# Shaping a minibinder against 4-oxalocrotonate tautomerase

The target is the enzyme 4-oxalocrotonate tautomerase from Alphaproteobacteria. Its site is made mostly of loops, including both ends of the chain, and faces a 64-residue minibinder with three helices.

Target sequence: MPSVRIVTGEWARDRCTELIEAVQAAMVSTIKIPDWDRDITVDVYDATRRAVPTGKSDRFTRVEIKLFSGRSIEAKRALYRAIVDNLAALGVPELETKIILVEVPTPNWGLRGGIAGSEIEIGFKLDV

Starting binder: GKTALEKLNELMKEAVEDGDKEVIELAWLIYEYFAMQGDNPDEELYSEYVDKARAILEENRARR

The two are predicted to dock like this:
């Protein structure tokens, strides 16, 4: 259940859906989430509201992903590569994509009206 | 064979096509519960819950 923030410049103002789909597809293919698990926002800033690293363009893009702890380094590498490749197809230079993973333990997810993720019960009647 | 997640994806697609709000919510609950189990959820139990939710979808279809 990843929660994602994409931060980029004005070049993407009319292309936010493409950015969402690019990052969603990368997560579906590499960390095995279902295609309907979508929690992605895009923040577009003009040059008066963000600074980019020296030598980077308006296309500099940061992808911040909060997800459950415990993915392997191999899964993380595959995710990073997929995001970089998918964003490059949209015109973000490969060296201008920055990805930050924040691993969050399950008790630190408040879900389903305020239940800790570690405490979710599957409570409908299955005769199991 | 199909993984529990693959079966759940098929179930969700069909529930959305049917407008079956009950099964849509069950699919979310099953997903969230097993996602919280970490990287290696109990695949057999996960699949069993998905199969039960599919039986509910089929019952709802029969009543239409």
């Amino acid at each position: 259940m990843p929660s994602v923030r994409i931060v980029t410049g004005e070049w993407a103002r009319d292309r936010c859906t493409e950015l969402i789909e690019a990052v969603q597809a990368a997560m579906v293919s590499t960390i095995k989430i279902p295609d309907w698990d979508r929690d992605i926002t895009v923040d577009v800033y003009d040059a008066t509201r963000r600074a980019v690293p020296t030598g980077k363009s308006d296309r500099f893009t940061r992808v911040e992903i909060k997800l459950f702890s415990g993915r392997s380094i191999e899964a993380k590498r595959a995710l990073y590569r997929a995001i970089v490749d998918n964003l490059a197809a949209l015109g973000v230079p490969e060296l201008e994509t920055k990805i930050i993973l924040v691993e969050v333990p399950t008790p630190n997810w408040g879900l389903r009206g305020g239940i800790a993720g570690s405490e979710i019960e599957i409570g409908f009647k299955l005769d199991v | 064979g199909k993984t529990a997640l693959e079966k759940l994806n098929e179930l969700m697609k069909e529930a959305v096509e049917d407008g079956d709000k009950e099964v849509i919510e069950l699919a979310w609950l099953i997903y969230e519960y097993f996602a919280m189990q970490g990287d290696n959820p109990d695949e057999e139990l996960y699949s069993e819950y998905v199969d039960k939710a599919r039986a509910i979808l089929e019952e709802n279809r029969a009543r239409r």

All structures and binding effects described here are computed, not measured. Each variant is made from the baseline, the best design so far, and compared with it. Changes are always in the binder.

## Along helix 2 and its neighbours

Should Glu25Leu, which replaces a salt bridge partner of target Arg112, alter predicted binding? It leaves it about the same, and the baseline stays. Leucine only grazes Arg112, which suggests that this bridge contributes little.

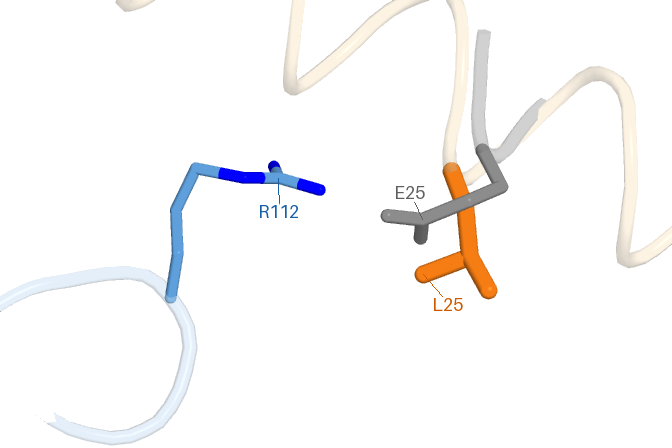
Glu25Leu beside target Arg112, with the old side chain gray, the new one orange and the target blue. The close-ups each come from a single predicted structure, whose polar contacts are dashed; the description keeps to bonds found in a majority of the models.

Met36 rests against target Phe68, Thr106 and Gly117. Does predicted binding drop after Met36Ile? No, it stays roughly level, and methionine is retained. Isoleucine meets the same residues, so this patch seems to accept either hydrophobic shape.

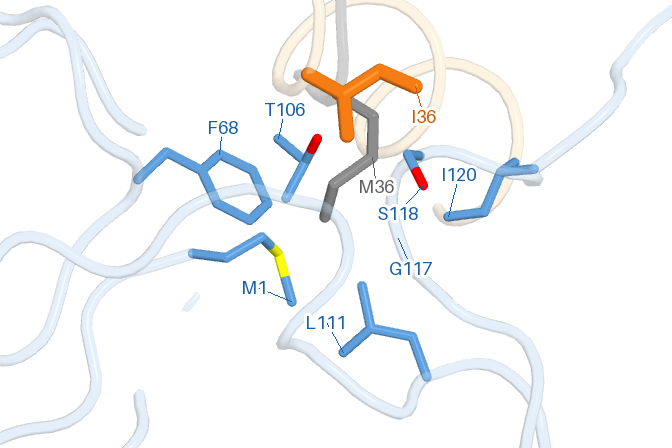
Met36Ile among target residues including Phe68, Thr106 and Gly117.

What happens to predicted affinity with Val16Thr + Leu45Glu, at positions in helices 1 and 3 that lack lasting target contacts? It holds about steady, and neither change is kept. The new residues also stay clear of the target, which probably explains the tolerance.

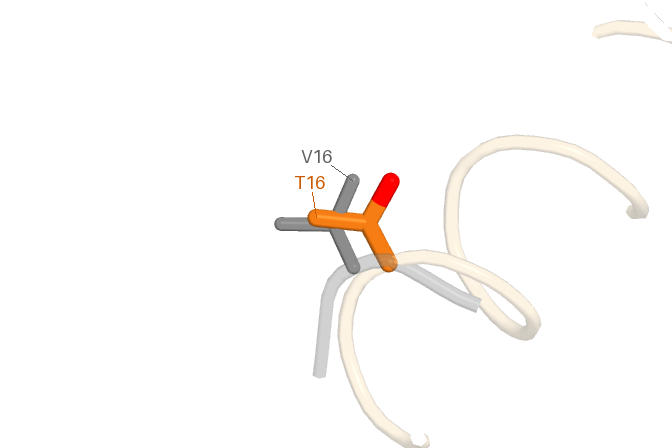
Val16Thr, with no target residue near enough to draw.

Leu8, in helix 1, leans on target Trp36. Should Leu8Phe leave binding intact? No, the prediction worsens, so leucine stays. Phenylalanine still meets Trp36, and nearby binder residues even gain contacts, so the contacts do not explain the loss.

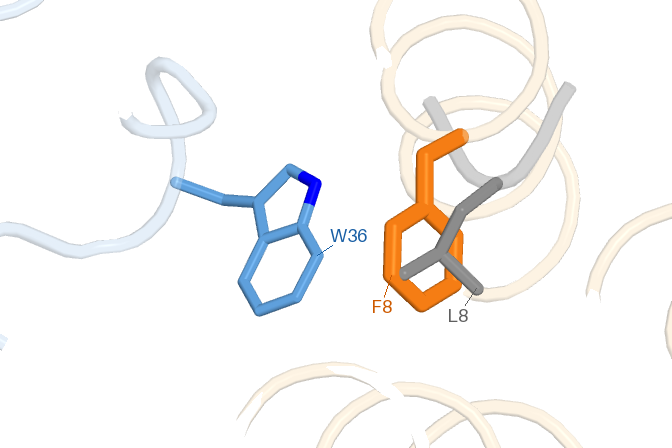
Leu8Phe next to target Trp36.

## Around the target's N-terminus

Ala35, in helix 2, only brushes target Met1 and Phe68. Does Ala35Asp weaken predicted binding? No, it strengthens it, and this variant becomes the baseline. Aspartate hydrogen-bonds to the Met1 backbone, lies against Phe68 and forms a salt bridge with target Arg71. Binder Asp39 trades its own Arg71 bridge for a hydrogen bond to target Ser72. The carboxylate probably satisfies polar groups that alanine cannot.

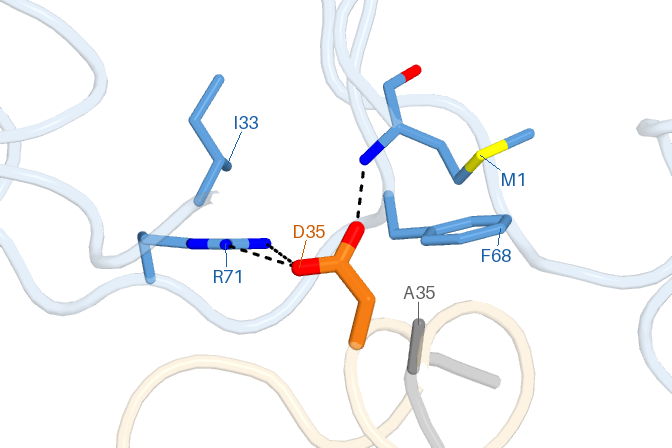
Ala35Asp with target Met1, Ile33, Phe68 and Arg71.

Asp35 now engages target Met1, Phe68 and Arg71, while binder Tyr49 in helix 3 contacts target Ile122 and Phe124. How does predicted affinity respond to Asp35Lys + Tyr49Arg? It falls, and the baseline stands. Lysine bonds to the backbones of target Ile31 and Lys32 but puts positive charge near Arg71. Arginine keeps tyrosine's packing without its hydrogen bond to the Ile122 backbone. Either the repulsion or the missing bond could be responsible.

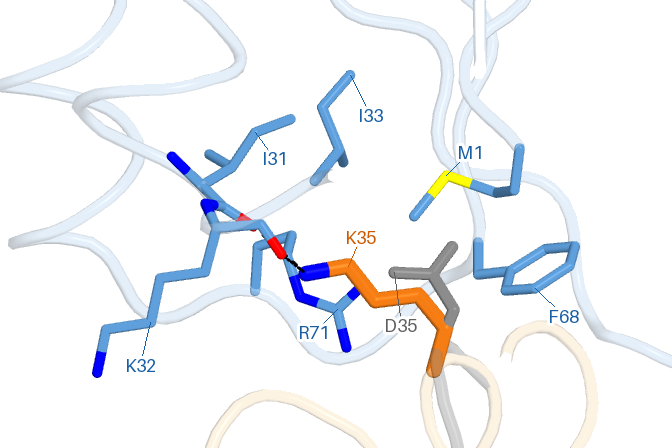
Asp35Lys with target residues including Ile31, Lys32, Phe68 and Arg71.

Trp28, in helix 2, covers target Trp36 and Asp37. Should Trp28Leu alter predicted binding? Yes, for the worse, so tryptophan stays. Leucine reaches only Trp36, suggesting that the broad ring supplies useful contact area.

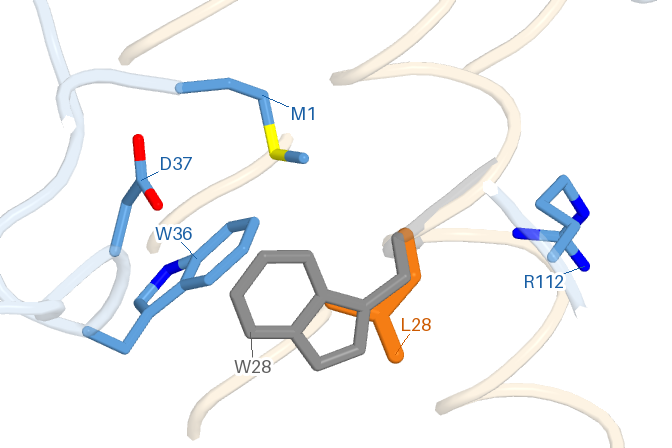
Trp28Leu with target Met1, Trp36, Asp37 and Arg112.

Glu32, a turn further along, touches target Met1 and pairs with target Arg112. Does predicted binding decline after Glu32Asp? Yes, and the change is dropped. The shorter acid keeps both interactions, so the contacts offer no clear reason.

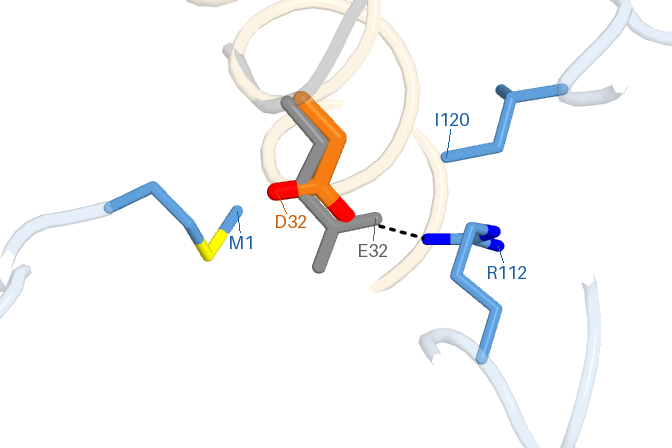
Glu32Asp with target Met1, Arg112 and Ile120.

Ile30, in helix 2, lies against target Ile122 and Phe124, and binder Asp35 links target Met1 and Arg71. What does Ile30Gln + Asp35Leu do to predicted affinity? It falls sharply, and neither change survives. Glutamine loses Phe124. Leucine touches target Met1 and Phe68 but cannot make aspartate's hydrogen bond or salt bridge, and binder Tyr31 lets go of Met1. The broken polar network is a plausible cause, though position 30 may share the blame.

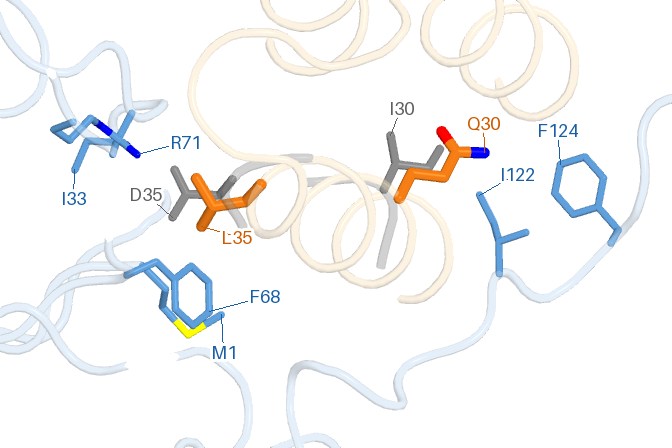
Ile30Gln + Asp35Leu with target residues including Met1, Phe68, Arg71, Ile122 and Phe124.

Glu25 pairs with target Arg112, while binder Tyr31 touches target Pro34 and Trp36 and hydrogen-bonds to target Met1 and Asp37. Should Glu25Asp + Tyr31Asn shift predicted binding? Yes, for the better, and both changes enter the baseline. Asp25 keeps the bridge, and Asn31 gives up only Met1. Binder Asp35 and Asp39 gain interactions with target Arg71, although Asp35 now sits near the like-charged Asp37. A smaller residue at 31 may let helix 2 settle differently, but neither change is tested alone.

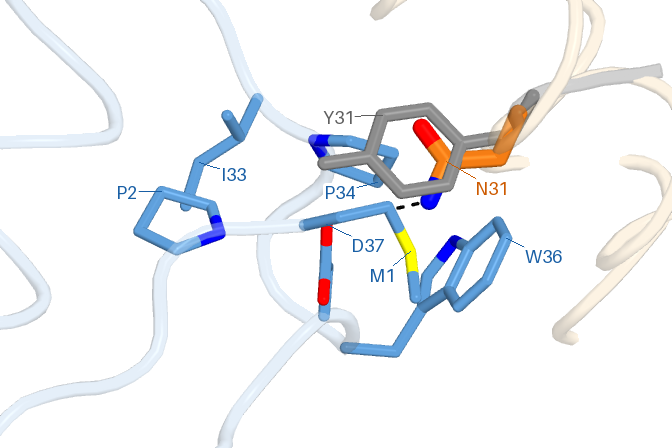
Tyr31Asn with target residues including Met1, Pro34, Trp36 and Asp37.

Glu32 contacts target Met1 and Arg112, whereas binder Phe34 hardly reaches target Ile122. Does predicted binding go down with Glu32Val + Phe34Arg? No, it goes up, and both are carried forward. Valine keeps Met1 but loses the Arg112 bridge, while arginine hydrogen-bonds to the backbone of target Lys32. Binder Glu22 and Lys52 also pick up target Lys125 and Asp127, respectively. These gains may outweigh the losses, which include binder Asp39's salt bridge, but the credit cannot be divided.

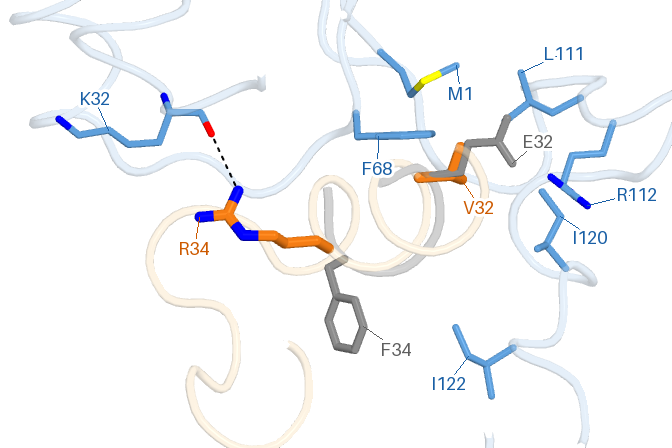
Glu32Val + Phe34Arg with target residues including Met1, Lys32, Arg112 and Ile122.

## The target loops bearing Trp36 and Ser72

Leu8 sits against target Trp36, and Asp39, in the binder loop after helix 2, touches target Arg71 and hydrogen-bonds to target Ser72. Where does Leu8Asp + Asp39Lys take predicted affinity? Steeply down, so the baseline stays. Asp8 scarcely reaches Trp36, and Lys39 touches Ser72 without bonding to it. Lost hydrophobic cover and a charge reversal near Arg71 could both contribute.

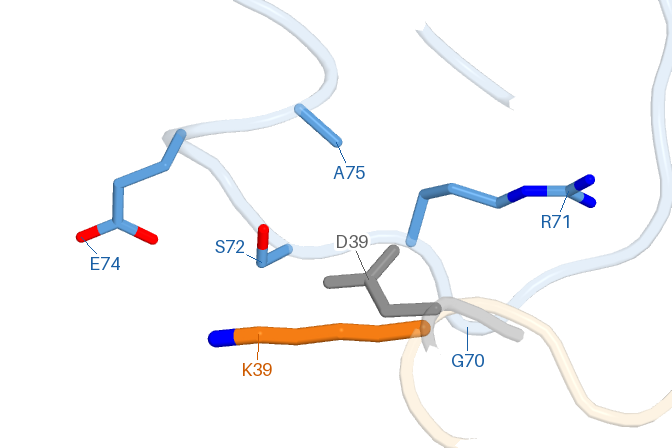
Asp39Lys with target residues including Gly70, Arg71 and Ser72.

Asp39 bonds to target Ser72, and binder Lys52 in helix 3 holds target Leu126, Asp127 and Val128. Should Asp39Gln + Lys52Val preserve binding? No, it is predicted to weaken, and the pair is set aside. Residue 39 now bonds to the backbones of target Thr30 and Gly70, while valine meets target Phe124. The target's tail appears to rearrange, and the new contacts presumably fall short of the old.

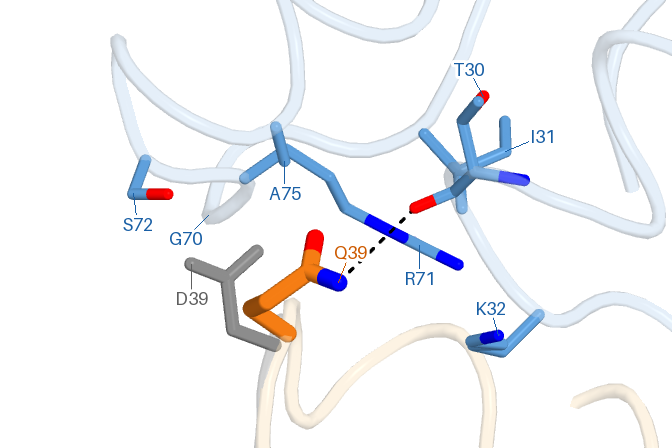
Asp39Gln with target residues including Thr30, Gly70, Arg71 and Ser72.

Asp25 pairs with target Arg112, and binder Asn31 hydrogen-bonds to target Asp37. Does predicted binding suffer after Asp25Glu + Asn31Met? Yes, greatly, and the baseline is unchanged. Glutamate keeps the bridge, while methionine lies along target Ile33, Pro34 and Trp36 without the Asp37 bond. Since tyrosine and asparagine both make that bond, its loss is the likelier cause, though it is not isolated.

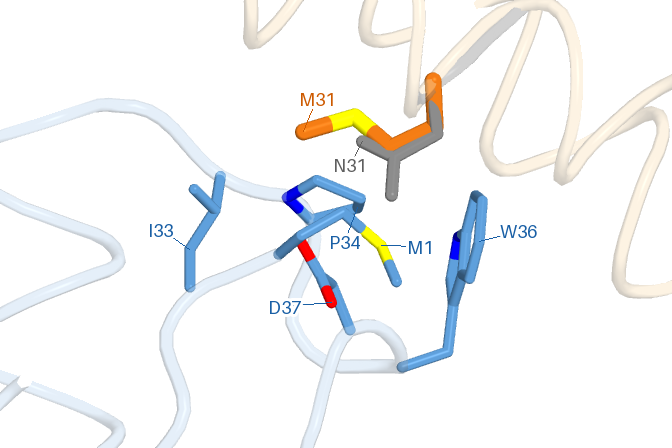
Asn31Met with target Met1, Ile33, Pro34, Trp36 and Asp37.

In helix 1, Leu5 touches target Lys32 and Pro34, and Met12 touches target Trp36. What becomes of predicted affinity with Leu5Glu + Met12Trp? It drops a long way, and both changes are discarded. Glutamate only skims Lys32. Trp12 meets Trp36, but binder Trp28 leaves target Trp36 and Asp37. Lost packing at 5, crowding at 12 or both may disturb this cluster.

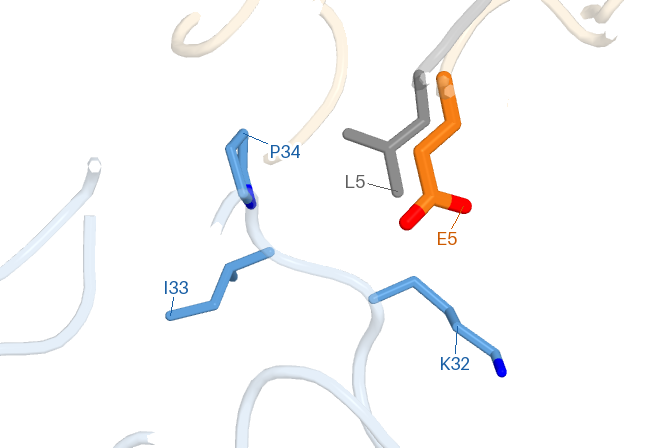
Leu5Glu with target Lys32, Ile33 and Pro34.

## Toward the target's C-terminal tail

Tyr49 rests on target Ile122 and Leu126. Should Tyr49Trp make a difference to predicted binding? Hardly any, so tyrosine stays. Tryptophan keeps both partners and adds target Val128, suggesting that either aromatic ring covers enough of the tail.

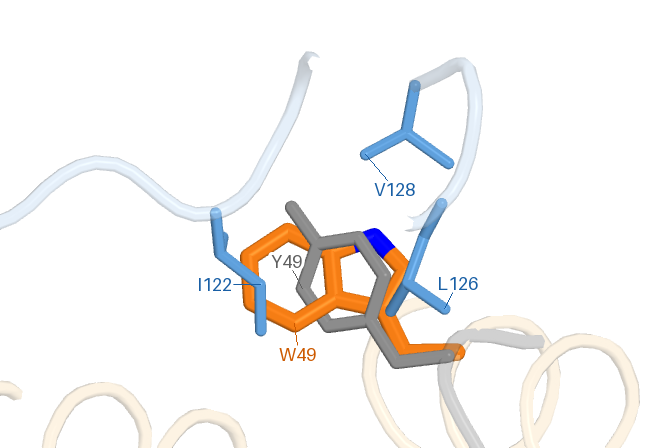
Tyr49Trp with target Ile122, Leu126 and Val128.

In helix 2, Leu26 touches target Leu126, and Tyr33 spans target Ile120, Glu121 and Ile122, bonding to the Ile120 backbone. Does Leu26Glu + Tyr33Arg lower predicted binding? Yes, and neither is kept. Glutamate finds no lasting partner, and arginine merely brushes Ile120. Charged side chains seem poorly matched to this largely hydrophobic stretch.

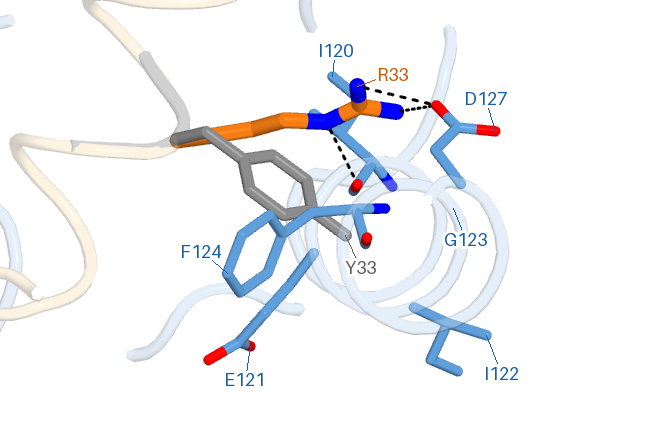
Tyr33Arg with target residues including Ile120, Glu121 and Ile122.

Val32 touches target Met1, and binder Met36 meets target Phe68, Thr106 and Gly117. How does predicted affinity move with Val32Phe + Met36Ile? It stays about level, and the baseline remains. Phenylalanine adds target Phe68, Leu111, Gly117 and Ile120, while isoleucine loses Gly117. More contact apparently need not mean a better fit.

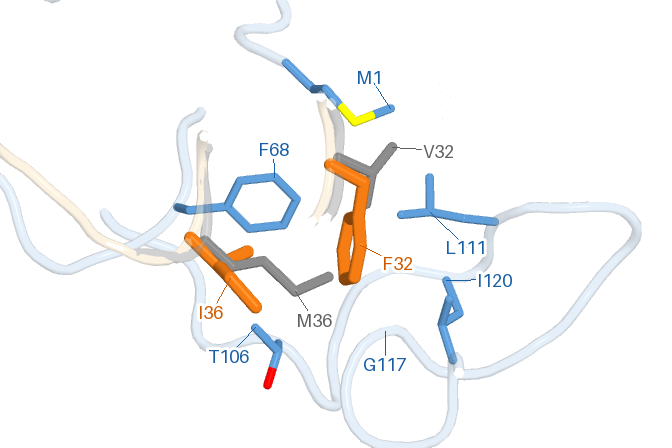
Val32Phe + Met36Ile with target Met1, Phe68, Thr106, Leu111, Gly117 and Ile120.

Leu8 contacts target Trp36, and binder Tyr33 lies along target Ile120 to Ile122. Should Leu8Ile + Tyr33Ala leave binding intact? No, the prediction is much worse, and the variant is dropped. Alanine loses the backbone hydrogen bond and nearly all the packing. Isoleucine still meets Trp36, but binder Trp28 slips off it, so damage at either patch may matter.

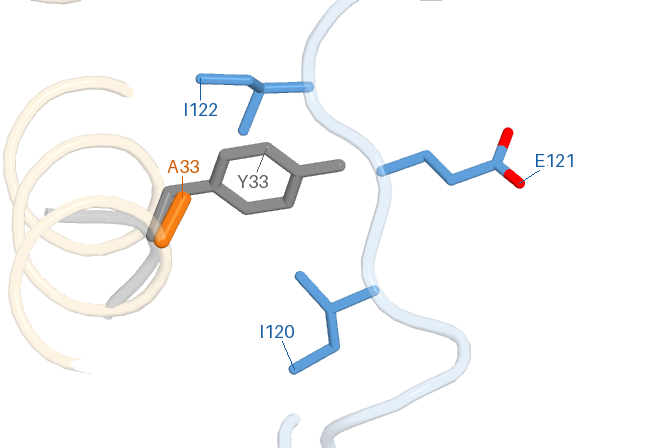
Tyr33Ala with target Ile120, Glu121 and Ile122.

## The whole interface

The best design carries Glu25Asp + Tyr31Asn + Glu32Val + Phe34Arg + Ala35Asp and is predicted to bind far better than the start.

Final binder: GKTALEKLNELMKEAVEDGDKEVIDLAWLINVYRDMQGDNPDEELYSEYVDKARAILEENRARR

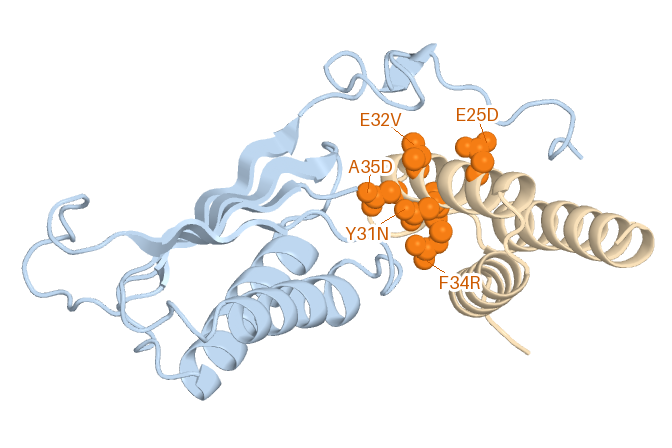
The final complex, with the target pale blue, the binder pale orange and side chains that differ from the start as orange spheres.

The predictions favor a polar centre with hydrophobic packing on either side. The clearest gain is aspartate at binder position 35, facing target Met1 and Arg71. Paired changes also point to asparagine at 31 for target Asp37, aspartate at 39 for target Ser72, and valine at 32 together with arginine at 34.

Around target Pro34 and Trp36, the predictions favor binder Leu5, Leu8, Met12 and Trp28. Along the target's tail, they favor binder Leu26, Ile30, Tyr33, Lys52 and an aromatic ring at 49, again mostly on paired evidence. Position 25 is more forgiving, and 36 accepts methionine or isoleucine.

They argue against phenylalanine at 8, leucine at 28 and aspartate at 32, and against variants that put charge into the hydrophobic patches, strip the ring from 33, remove the acids at 35 or 39, or give up the hydrogen bond at 31.